Client: What is the target, and where does the binder sit?

Consultant: It is an HTH TetR-type domain-containing protein from Alphaproteobacteria. The site is mostly helical, with nonpolar patches bordered by arginines and an adjoining loop.

Client: Here is the target sequence: MPPPKPNEAEKKTKPTRRRGAALEKVLLEVAWEQLAAVGYRNFTMEAVADGARTSRSVIYRRWASRAELASAAIASHLAQDPIEMPDLGCLRDELLCVLQQSMDRGAFTAGVMARDMVDIYRETGTTPAALREAIMGTEGELLNRMIERAISRGELSGEGLTPRIISLARDLLRHEQFMTMSPPPHSVIVEILDDIVMPLLTRRS

And this is the starting minibinder: DGEYDSYFFIALISFFEQYGMDDDEEEALEDLFKNGDFTPESMRKFLEKFMEEHPDNFEDMSPDELFEEVMLVLFMVYLLL

Consultant: That binder is our first template, the running best, and it reaches the target mainly through its first and fourth helices. All structures and binding effects here are computed predictions, not laboratory measurements.

Client: What do Y78D and L79M do together?

Consultant: The variant ranks about level with the template, which stays. Asp78 still touches the target's Phe178 but lacks the tyrosine's contact with Arg174. Met79 only grazes the target's Arg132, losing the leucine's backbone hydrogen bond there and its packing against Pro128. These losses carry no evident cost.

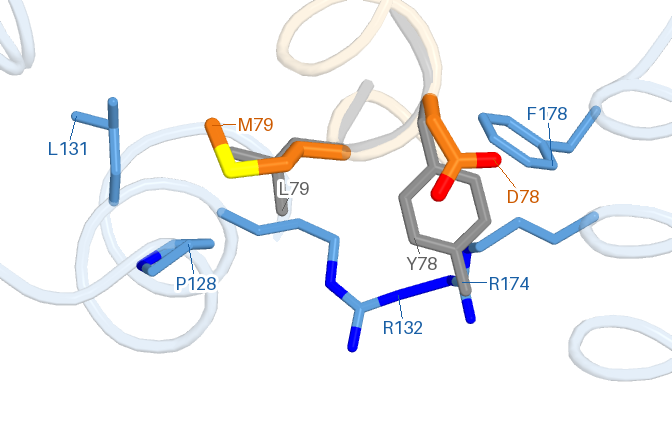
Y78D and L79M near target Pro128, Arg132, Arg174 and Phe178, with old side chains gray, new ones orange and target residues blue. Throughout, dashed lines are the polar contacts of just the one model drawn; the description keeps to bonds found in a majority of the models.

Client: And S14W, in the first helix?

Consultant: Predicted affinity holds steady, so Ser14 stays. Its backbone hydrogen bond to the target's Arg115 gives way to tryptophan packing against Phe108, Gly111 and Val112, perhaps an even trade.

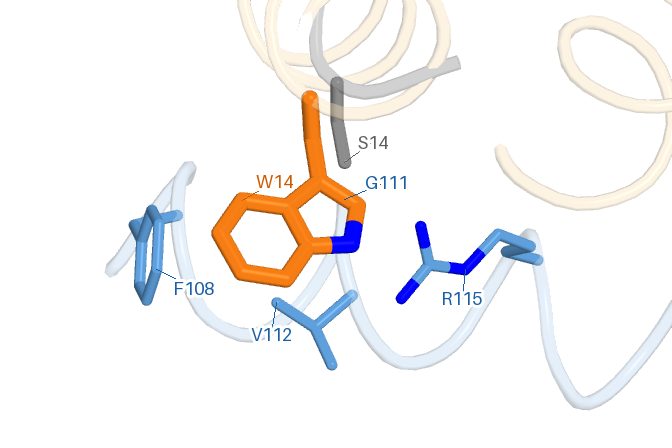
S14W beside target Phe108, Gly111, Val112 and Arg115.

Client: What about Y7P?

Consultant: It ranks better and becomes the template. Tyr7 hydrogen-bonds to the backbone of the target's Met103 and lies against Gly106 and Ala107. Proline keeps Gly106 and adds Pro183, while the binder's Leu80 gains a backbone hydrogen bond to Arg132. Proline often suits the start of a helix, and its compact ring may let the binder settle more snugly.

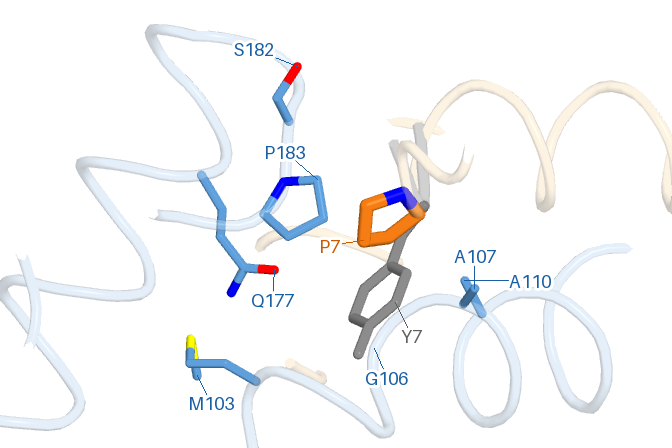
Y7P with target Met103, Gly106, Ala107 and Pro183.

Client: How does L81I fare, at the binder's C-terminus?

Consultant: It scores alongside the template and is not kept. Leucine touches the target's Gly106 and Thr109, isoleucine only Thr109. A similarly sized nonpolar side chain seems to serve equally well.

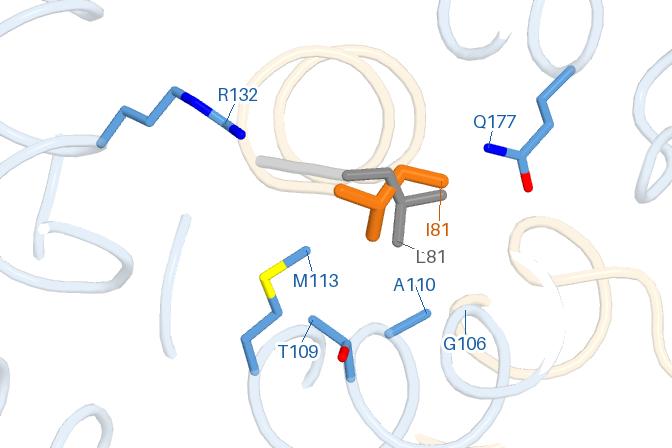
L81I near target Gly106 and Thr109.

Client: Suppose we combine F8L and A11W.

Consultant: That ranks far worse, and the template stands. Phe8 ordinarily rests on the target's Gln177, Phe178 and Met181, while Ala11 just brushes Ala110 and Ala114. The variant has no reliably predicted binding arrangement, so its contacts cannot be read. Losing an aromatic ring, crowding a tight spot, or both could be responsible.

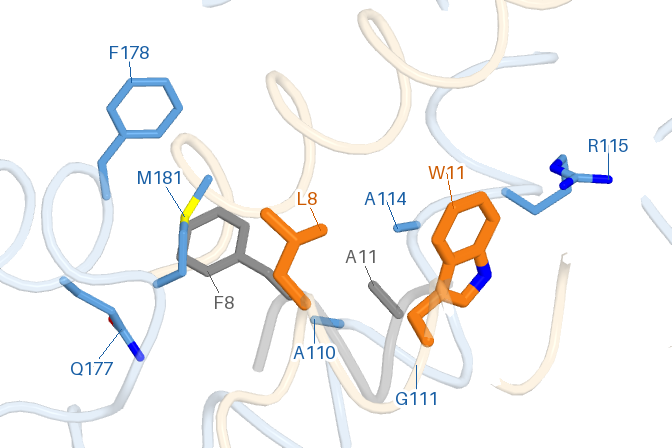
F8L and A11W with target Ala110, Ala114, Gln177, Phe178 and Met181.

Client: What happens with S6N, just before the first helix?

Consultant: Predicted affinity rises, and Asn6 joins the template. It keeps serine's hydrogen bond to the backbone of the target's Met181 and adds packing against Ser182 and Pro183, so the longer side chain probably fits this loop more fully. The binder's Tyr4 also gains contacts with Met103, Asp104 and Pro183, though Pro7 leaves Pro183 and Leu80 loses its bond to Arg132.

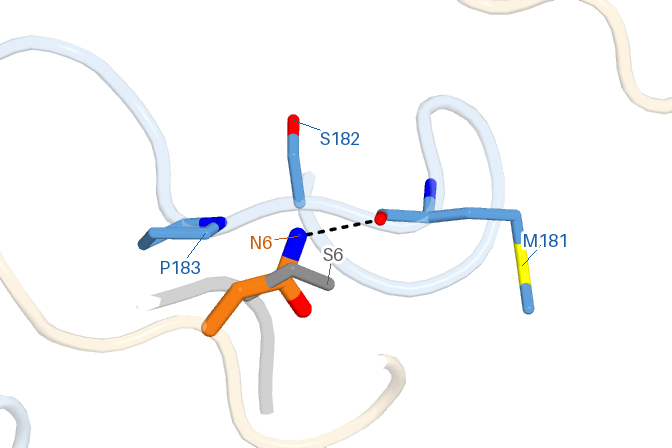
S6N beside target Met181, Ser182 and Pro183.

Client: And F15L with V77A?

Consultant: The ranking hardly moves, so neither is adopted. Leu15 meets the target's Arg115, where phenylalanine has no stable contact, and Ala77 nestles against Ala110, which valine only skims. The binder's Gln18 gains a hydrogen bond to Arg115 as Ser14 loses one, so the changes may cancel.

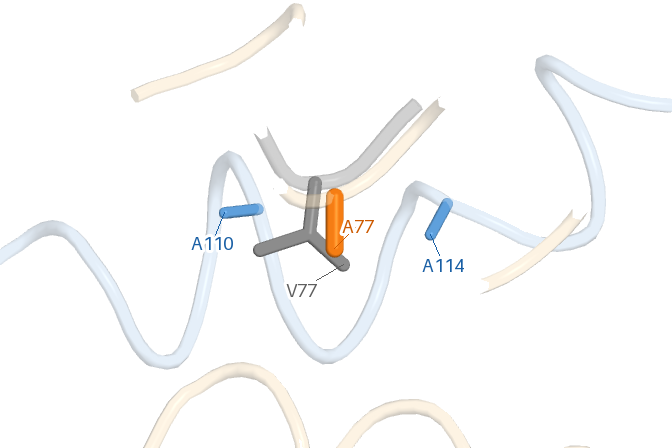
V77A near target Ala110 and Ala114.

Client: What about S14N with L79V?

Consultant: This pair scores above the template, and both are carried forward. Their own contacts are unchanged: Asn14 keeps the backbone hydrogen bond to the target's Arg115, and Val79 keeps the one to Arg132 and the packing on Pro128. Nearby, the binder's Tyr78 and Leu80 gain backbone hydrogen bonds to Arg174 and Arg132 respectively, and Leu81 reaches Ala110. The fourth helix may seat better, but neither replacement can be credited alone.

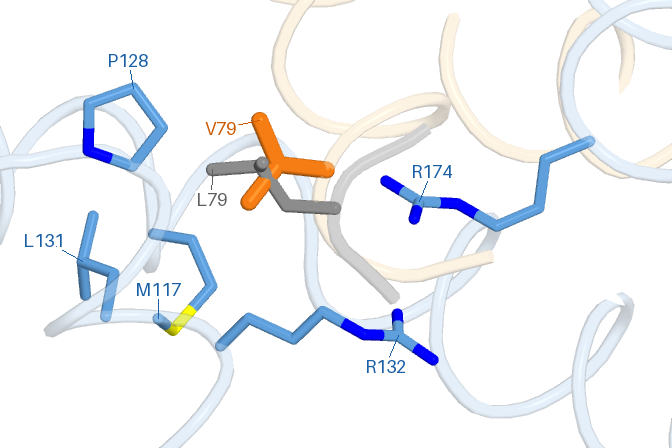
L79V among target Pro128, Leu131, Arg132 and Arg174.

Client: Does L72M change anything?

Consultant: Predicted affinity is essentially unchanged, and Leu72 remains. Both side chains lie against the target's Val118 and Tyr121, a patch that seems content with either hydrophobic shape.

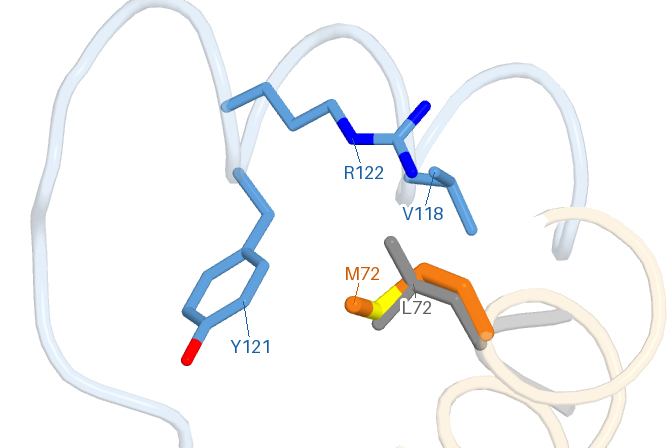
L72M beside target Val118, Tyr121 and Arg122.

Client: How about Y4F plus A11Y?

Consultant: Predicted affinity falls sharply, so both are dropped. Phe4 holds none of Tyr4's contacts with the target's Met103, Asp104, Pro183 and Ile189. Ala11 sits against Gly111, whereas Tyr11 lies on Ala110, Met113 and Ala114, and the binder's Met76 and Leu80 lose Ala114 and Ala110 respectively. The large ring may push the fourth helix aside, although its effect is not isolated.

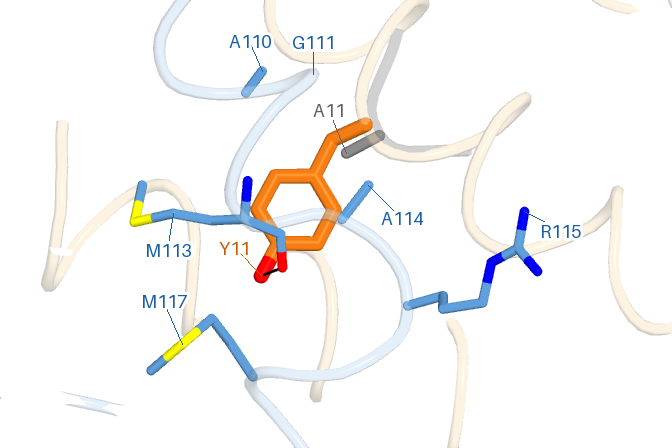
A11Y with target Ala110, Gly111, Met113 and Ala114.

Client: And L81W?

Consultant: It ranks worse, and the template keeps Leu81, which now touches the target's Gly106, Ala110 and Gln177. Tryptophan gives up Ala110, hydrogen-bonds to the Met103 backbone and spreads onto Ala107, Ser182 and Pro183. Despite that broader contact, it may crowd the space used by the binder's N-terminal residues.

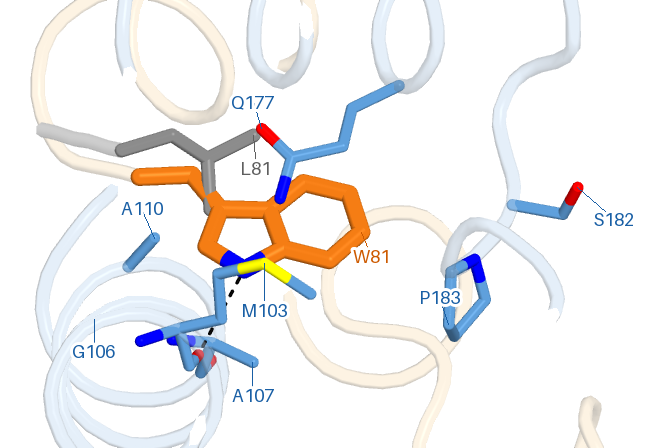
L81W among target Met103, Gly106, Ala107, Gln177, Ser182 and Pro183.

Client: What does V79Q do?

Consultant: It scores far below the template, so Val79 stays. Glutamine retains the packing on the target's Pro128 and the backbone hydrogen bond to Arg132, while the binder's Leu80 loses its own bond to Arg132. That hardly explains so large a drop. Since leucine, valine and methionine all appear tolerated, the polar amide may be costly to bury here.

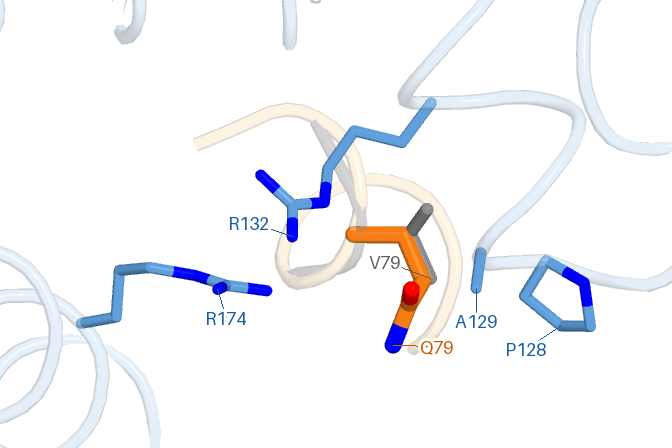
V79Q near target Pro128, Arg132 and Arg174.

Client: What about adding a charge with N14D?

Consultant: The variant ranks much the same and is set aside. Aspartate swaps the backbone hydrogen bond to the target's Arg115 for a salt bridge, and the binder's Gln18 also bonds to that arginine. Water competes for exposed charges, which may explain the lack of gain.

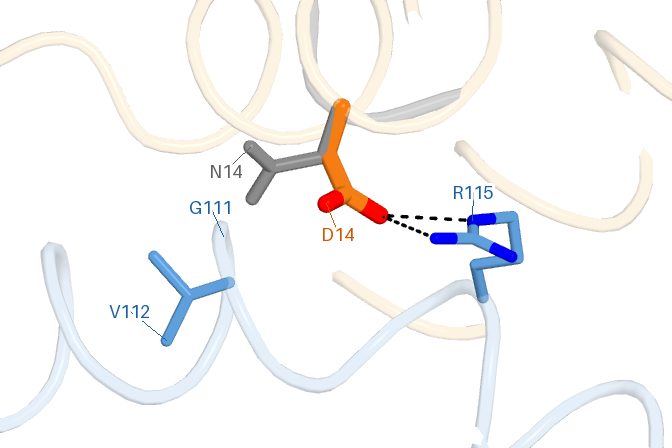
N14D beside target Gly111, Val112 and Arg115.

Client: And Y4Q?

Consultant: It scores about even, leaving Tyr4 in place. Glutamine loses the packing against the target's Met103, Asp104, Pro183 and Ile189, so those contacts look dispensable. That points toward A11Y as the problem in the earlier pair, without proving it.

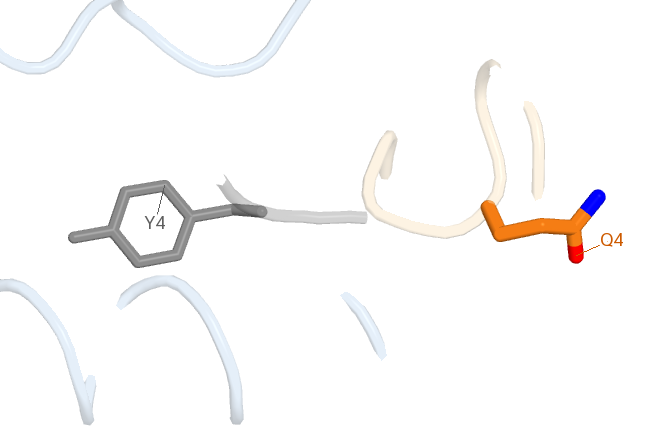
Y4Q, with the old binder overlaid on the new pose and no target residue close enough to draw.

Client: How do E26A and V77A fare together?

Consultant: Predicted affinity rises, and this becomes the template. Position 26, in the second helix, has no lasting target contact either way, and Ala77 touches the target's Ala110 as valine does. The binder's Asn6 picks up Ser182, Pro7 reaches Ala110 and Gln18 hydrogen-bonds to Arg41, while Phe15 and Leu80 lose contacts. The cause is unclear: V77A brings no gain when paired with F15L, and E26A is never seen alone.

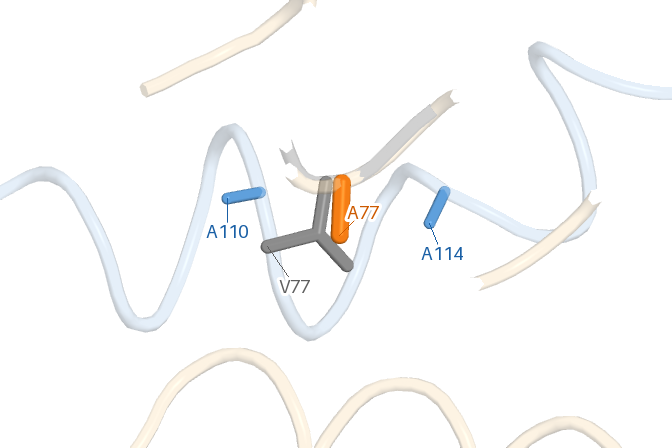
V77A beside target Ala110 and Ala114.

Client: What about F15L with Q18E?

Consultant: The ranking is little changed, so the template stays. Leu15 presses on the target's Arg115, which phenylalanine only grazes, and Glu18 trades glutamine's hydrogen bond to Arg41 for a salt bridge to Arg115. The binder's Glu69 also pairs with Arg115, but Asn14 loses its bond there. Extra charge pairing again shows no net benefit.

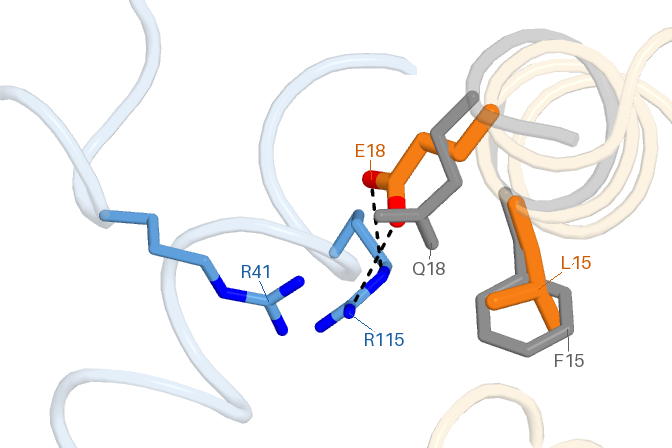
Q18E and F15L near target Arg41 and Arg115.

Client: Which design is best overall?

Consultant: The one carrying S6N, Y7P, S14N, E26A, V77A and L79V. It ranks far better than the start, with a confidently predicted interface.

Its sequence is: DGEYDNPFFIALINFFEQYGMDDDEAEALEDLFKNGDFTPESMRKFLEKFMEEHPDNFEDMSPDELFEEVMLVLFMAYVLL

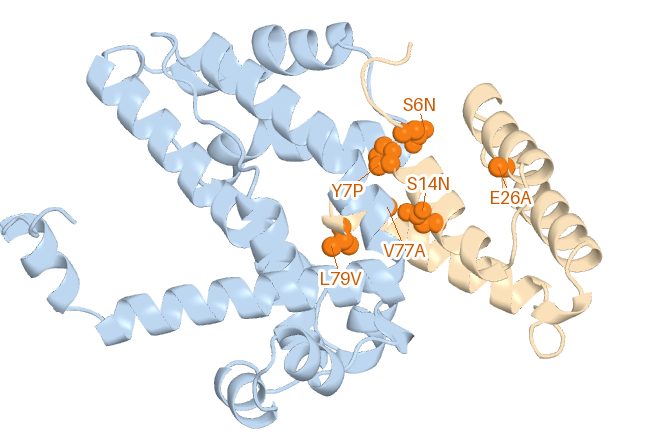
The final complex, with the target pale blue, the binder pale orange and the changed side chains as orange spheres.

Client: So what does this target want from a binder?

Consultant: The predictions favor a close, largely nonpolar fit. At the first helix, they favor Asn6 against the target's Met181 loop, a compact Pro7 and a small Ala11 facing Gly111. Phe8, against Phe178 and Met181, is best retained, though it is never replaced alone.

In the fourth helix, leucine or methionine at 72 covers the target's Val118 and Tyr121, and the untested Met76 fills the patch from Ala114 to Leu131. Position 79 suits a hydrophobic residue such as valine beside Pro128, and 81 a medium aliphatic one. The backbone at this end hydrogen-bonds to the target's Thr109, Arg132 and Arg174.

Binder positions 4 and 14 are forgiving, and extra salt bridges to the target's Arg115 bring no predicted gain. The predictions argue against glutamine at 79, tryptophan at 81 and, less certainly because they come in pairs of replacements, large aromatics at 11.